Reshaping a minibinder for a phage connector protein

The target is a phage gp6-like head-tail connector protein from Myxococcota: MSAVLQWKIENTTDATRGQPLAARVLARKVELEDALADCSPHERVQRTAIETALAAVYLLMTGDLAHPPDVIARALSDWLERNKHL

The starting design is a minibinder of 91 residues: MDLIEHLKKKLEELMKDAEDVAKSSPEERKKKKKKVTKKMKEFLRDAIYSLMEMDGEEVDEEEVDEFSEIRAEKGAEALLALAEELKKRSQ

A model of the two together, with the target as the first chain:
Amino acid sequence: MSAVLQWKIENTTDATRGQPLAARVLARKVELEDALADCSPHERVQRTAIETALAAVYLLMTGDLAHPPDVIARALSDWLERNKHL
Amino acid sequence: MDLIEHLKKKLEELMKDAEDVAKSSPEERKKKKKKVTKKMKEFLRDAIYSLMEMDGEEVDEEEVDEFSEIRAEKGAEALLALAEELKKRSQ
Repeated sequence: MSAVLQWKIENTTDATRGQPLAARVLARKVELEDALADCSPHERVQRTAIETALAAVYLLMTGDLAHPPDVIARALSDWLERNKHL
Repeated sequence: MDLIEHLKKKLEELMKDAEDVAKSSPEERKKKKKKVTKKMKEFLRDAIYSLMEMDGEEVDEEEVDEFSEIRAEKGAEALLALAEELKKRSQ
């Protein structure tokens, strides 16, 4: 289980509490991007979990002006390349 | 199976379904796209619960349903766009 995924409720900022789901998803995106940047390249299992969570977040953000379908498709293409079956 | 592995499996299944749409005749695509969109809604619901459970905050079921419903078609379009690109690369 990744360190970022073990955030305590008490450490959650009040800025996200009670916010619309869209704002909470965006906050999660930033947290996961930061977690990935801090994750050792040797922690393959943890990196895969973060990358999969990010792929899900990108799909949740489709249709928003900053995340048009082609940007989302590119992110998913990258996810497939890193996580393809062999 | 943990929550993230569940999402990974479902995303792989969705991608397989999107690739099947790309290989289908134009007359079959409309029906298959609706099926992908329906599955995308369910995936987005699972994703919201999985991501929000990680920080321990509860979610409103009605908000989850509306959020996932609004975005299901666009999410499916993103997967379908990727599937078409992959088909072109293989040709």

The site is mostly helical. At one end, the target's Leu21 and Val25 lie beside Arg24 and Arg28. The middle presents Ala56, Val57, Leu59 and Leu60, and a loop carrying Thr62 and Gly63 leads on to a helix with Leu76, Trp79 and Leu80. The binder meets this surface with three helices.

Each step alters the working design, meaning the best one so far. All structures and outcomes come from computation, not from experiment.

With Asp55 changed to Ala, does the binder hold the target more or less avidly? More avidly, the prediction says. Asp55, in the binder's second helix, forms a salt bridge with the target's Arg28. Alanine still rests against that arginine, while the binder's Glu57 takes over the bridge, so one acid here may be enough. Despite lost packing elsewhere against the target's Leu21 and Arg24, this becomes the working design.

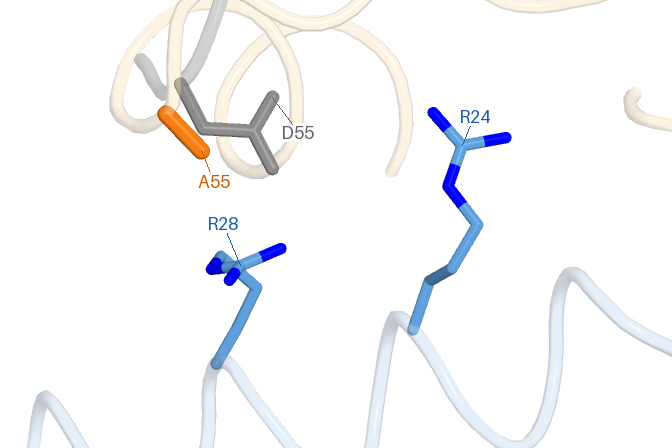
Asp55 to Ala, with the old side chain in gray, the new one in orange and the target's Arg24 and Arg28 in blue. In every panel, a dashed line is a polar contact in that particular model; the text counts only contacts that most of the models share.

Does changing Leu51 to Phe and Glu63 to Pro make binding poorer? Yes, far poorer in the model. In the second helix, Phe51 reaches the target's Ala53, Ala56 and Leu60 but leaves Arg28. In the third, proline gives up Glu63's hydrogen bond to the backbone of the target's Leu21, along with most of its packing there. Either substitution could be responsible, and neither is kept.

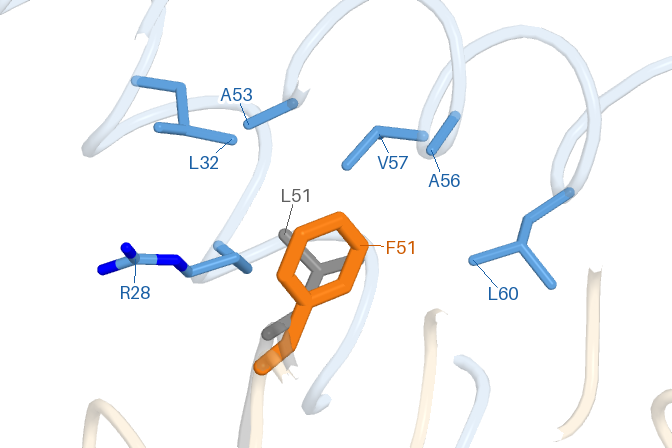
Leu51 to Phe, among the target's Arg28, Ala53, Ala56, Val57 and Leu60.

Is Leu7 to Tyr with Met15 to Leu an upgrade on the working design? No, it is a large predicted downgrade. Both sit in the first helix. Position 7 only grazes the target's Thr52 with either side chain, but Met15 lies against the target's Leu80, which leucine hardly reaches. That lost packing may matter, although the bulkier tyrosine could share the blame.

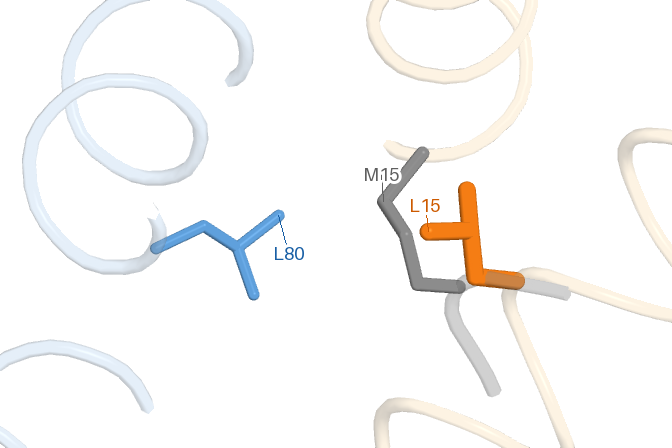
Met15 to Leu, beside the target's Leu80.

If Leu11 were changed to Arg, would the binder lose grip? Yes, its grip is expected to loosen greatly. Leu11, in the first helix, sits against the target's Trp79, and with arginine there the binder can no longer be placed reliably. The likely trouble is burying a charge where a hydrocarbon side chain had covered an aromatic ring.

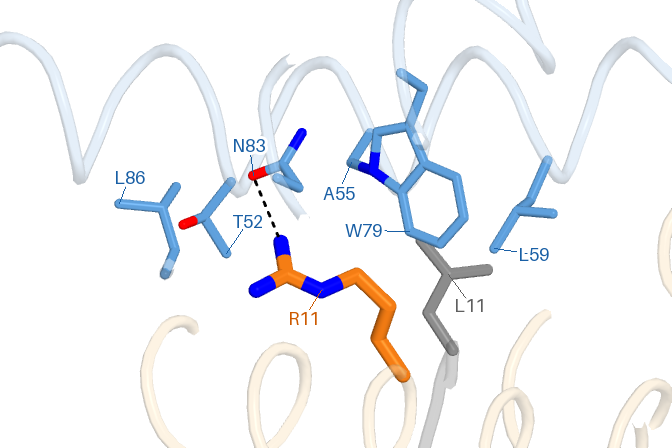
Leu11 to Arg, with the target's Thr52, Leu59 and Trp79.

Do Met52 to Phe, Glu58 to Ser, Glu63 to Asp and Phe67 to Asn together give better affinity? No, predicted affinity is much poorer. Phe52 adds a contact with the target's Leu21, and Ser58, in the loop after the second helix, keeps the backbone hydrogen bond to the target's Arg24. In the third helix, however, the shorter Asp63 loses the hydrogen bond to Leu21, and Asn67 gives up the target's Ala22 and Leu60. Those losses plausibly outweigh the gain, though no single substitution is isolated.

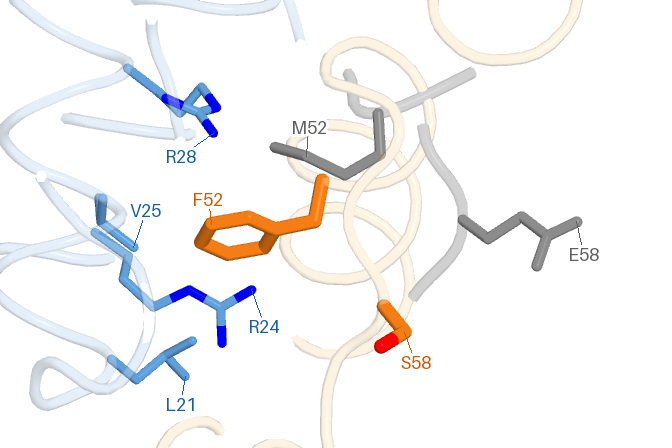
Met52 to Phe and Glu58 to Ser, near the target's Leu21, Arg24, Val25 and Arg28.

After Gly75 to Ala, is binding more or less avid? Apparently neither, as computed binding is about unchanged. The added methyl group in the third helix turns a glancing approach to the target's Leu59 and Thr62 into proper packing. A closer fit need not bring a benefit, and the working design keeps its glycine.

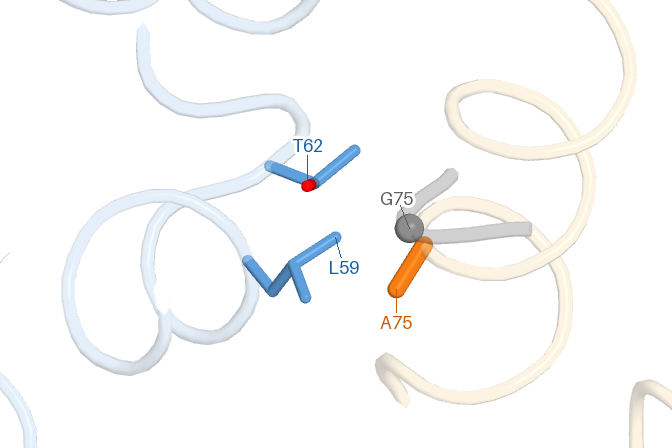
Gly75 to Ala, facing the target's Leu59 and Thr62.

Would a colleague be justified in expecting poorer binding from Phe67 to Trp with Arg71 to Trp? Yes, the prediction is far poorer. In the third helix, Phe67 nestles among the target's Leu21, Ala22 and Leu60, while Arg71 donates a hydrogen bond to the backbone of Leu60. The variant has no dependable bound arrangement, perhaps because two large indole rings crowd this spot.

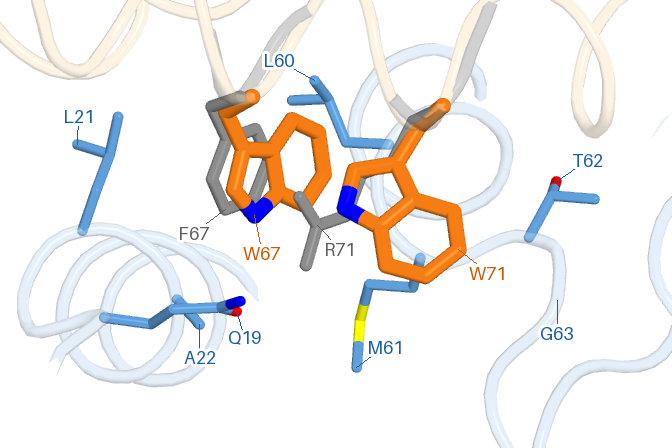
Phe67 to Trp and Arg71 to Trp, laid onto the working design's pose near the target's Leu21, Ala22 and Leu60.

Is Leu44 to Val with Phe67 to Lys an upgrade? No, it is modelled as a steep downgrade, with no trustworthy placement on the target. Leu44, in the second helix, normally covers the target's Leu59 and Leu60, and Phe67 also touches Leu60. Shortening one and putting a charge on the other probably undermines the same hydrophobic patch from two sides.

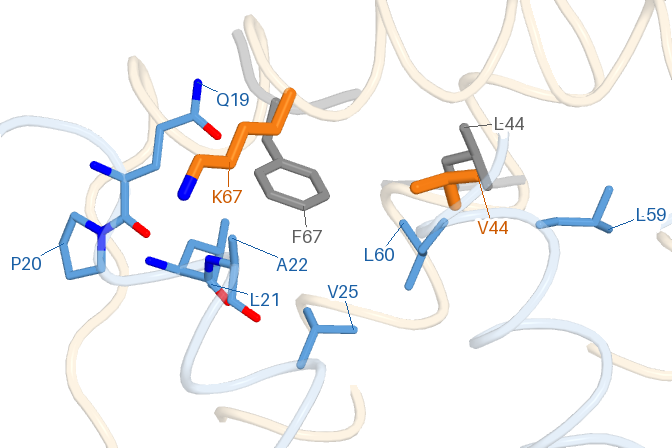
Leu44 to Val and Phe67 to Lys, superimposed on the working design's pose by the target's Leu21, Ala22, Leu59 and Leu60.

Would a variant with Met1 to Ser, Glu12 to Leu, Gly75 to Ala and Lys88 to Arg lose grip? No, its grip is predicted to tighten, and all four enter the working design. In the first helix, Glu12 only brushes the target's Trp79, whereas leucine settles against Trp79, Asn83 and Leu86. Ala75 meets the target's Leu59, while Ser1 and Arg88 make no lasting contact. Since Ala75 alone made little difference, the new hydrophobic cover from Leu12 is the likeliest explanation, though it is not tested separately.

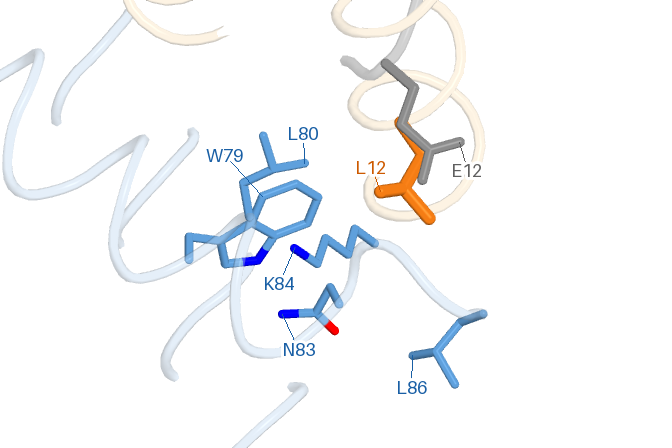
Glu12 to Leu, with the target's Trp79, Asn83 and Leu86.

Does Lys74 to Arg improve affinity over the working design? No, computed affinity is about equal. Arginine lies more closely along the target's Thr62 and Gly63 than lysine does, but this extra contact between the third helix and the target's loop seems to count for little. Lysine stays.

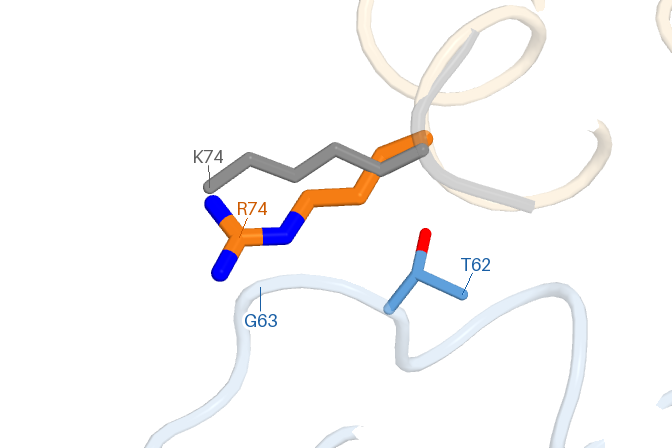
Lys74 to Arg, alongside the target's Thr62 and Gly63.

With Phe43 changed to Tyr, does the binder hold on more or less avidly? Neither, going by the prediction. This second-helix ring keeps its contact with the target's Ala56 and adds one with Leu59. The site appears to tolerate the hydroxyl without rewarding it, so phenylalanine remains.

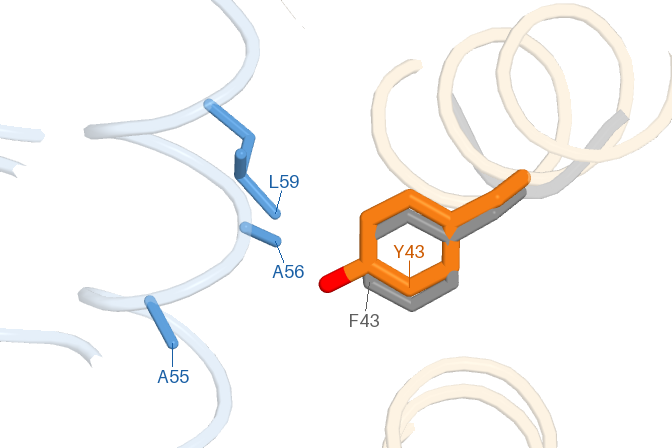
Phe43 to Tyr, next to the target's Ala55, Ala56 and Leu59.

Is it true that Asp2 to Pro weakens binding? No, modelled binding is comparable. At the very start of the first helix, where proline is often tolerated, neither residue engages the target steadily. The binder's Lys8 loses its packing against the target's Leu86 at no evident cost. The substitution is left behind.

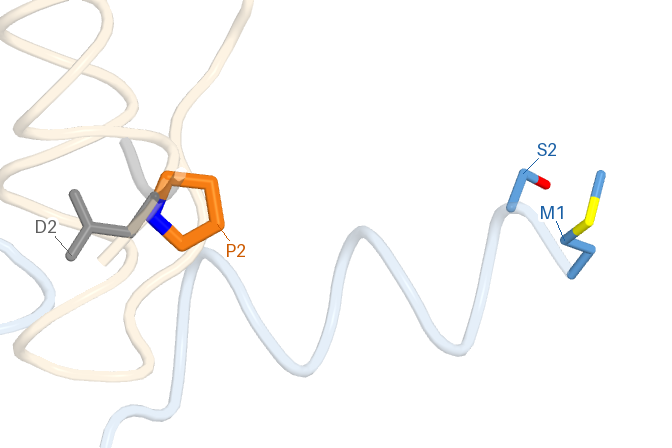
Asp2 to Pro, with the target's Met1 and Ser2.

Do Ala47 to Gln, Glu57 to Arg, Glu63 to Tyr and Arg71 to Lys add up to an upgrade? No, they are a severe predicted downgrade, and the binder's position becomes uncertain. The loop residue Glu57 had paired with the target's Arg24, so reversing its charge may cause repulsion. Glu63 and Arg71 had both made hydrogen bonds to the target's backbone, and glutamine may be too large where Ala47 skims the target's Ala56 and Leu60. Their separate effects cannot be untangled.

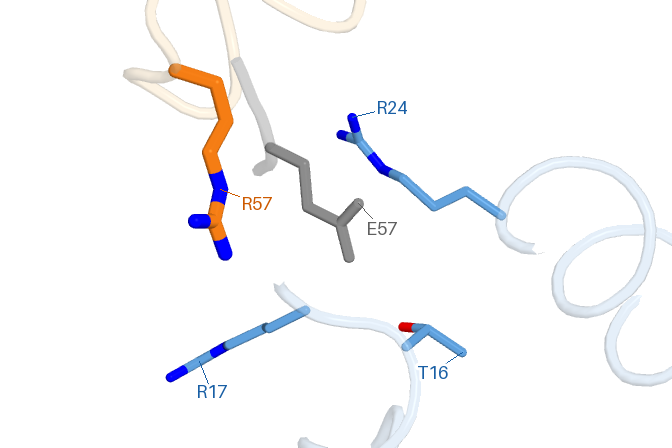
Glu57 to Arg, laid onto the working design's pose near the target's Thr16, Arg17 and Arg24.

Would Asp2 to Tyr loosen the binder's grip? No, the expected grip stays about the same. Like aspartate, tyrosine finds no stable partner on the target from this tip of the first helix, so its ring presumably has nothing to contribute. The working design is unchanged.

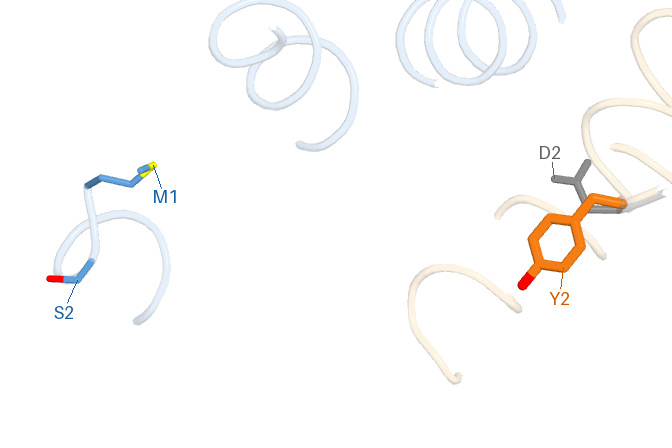
Asp2 to Tyr, with the target's Met1 and Ser2.

Does Met15 to Ile with Ala83 to Gly give better affinity? Yes, predicted affinity improves, and both are kept. Ile15 holds on to the target's Leu80 and adds Trp79. Position 83, in the third helix, stays clear of the target, although that helix gains contacts with the target's Gly63 and Pro69. Leucine at position 15 had nearly lost Leu80, which suggests that shape matters as well as hydrophobicity, but both comparisons include a second substitution.

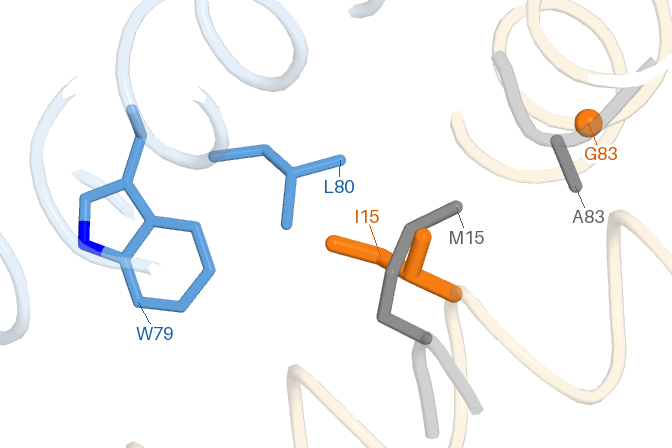
Met15 to Ile and Ala83 to Gly, with the target's Trp79 and Leu80.

After Leu51 to Arg, is the target bound more or less avidly? Far less avidly, according to the model, which finds no convincing way to seat the binder. Leu51 rests on the target's Val57, close to Arg24 and Arg28. Arginine probably spoils that nonpolar contact while bringing positive charge into an already positive neighborhood. Leucine stays.

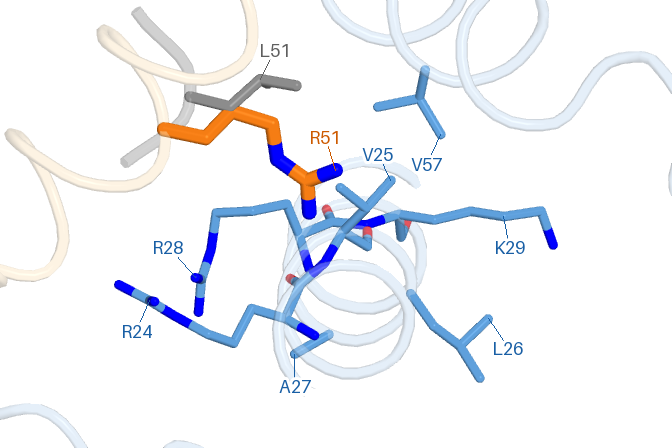
Leu51 to Arg, superimposed on the working design's pose among the target's Arg24, Arg28 and Val57.

The best design overall carries Met1 to Ser, Glu12 to Leu, Met15 to Ile, Asp55 to Ala, Gly75 to Ala, Ala83 to Gly and Lys88 to Arg. It is predicted to bind far better than the starting design, with a confidently modelled interface.

Its sequence is: SDLIEHLKKKLLELIKDAEDVAKSSPEERKKKKKKVTKKMKEFLRDAIYSLMEMAGEEVDEEEVDEFSEIRAEKAAEALLALGEELKRRSQ

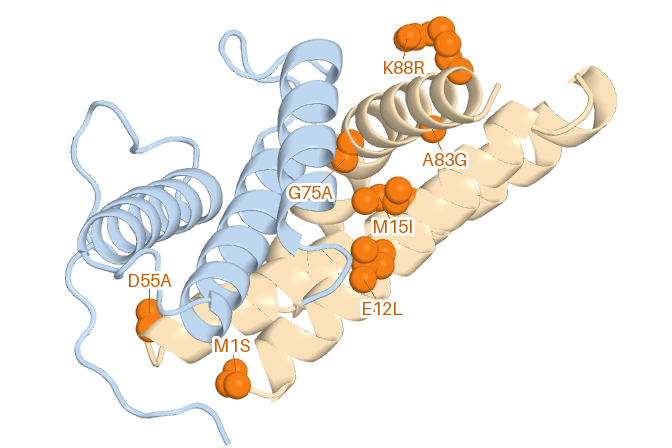
The final complex, with the target in pale blue, the binder in pale orange and side chains that differ from the start as orange spheres.

For this target, the predictions favor a broad hydrophobic face with well-fitted side chains. The binder's Leu11, Leu12 and Ile15 gather around the target's Trp79. Its Leu44, Ile48 and Phe67 cover the patch formed by the target's Leu21, Leu59 and Leu60, and its Leu51 meets Val57. Position 43 accepts either phenylalanine or tyrosine.

Around that face, the favored designs keep specific polar partners. The binder's Glu57 pairs with the target's Arg24 and Arg28, with a small alanine nearby at position 55, while Glu63 and Arg71 reach the target's backbone at Leu21 and Leu60.

The predictions argue most directly against arginine at binder positions 11 and 51. They also disfavor combinations that replace Glu63 or swap Phe67 for something larger, polar or charged. Substitutions at position 2, or a little extra contact with the target's loop from positions 74 and 75, offer no clear predicted gain on their own.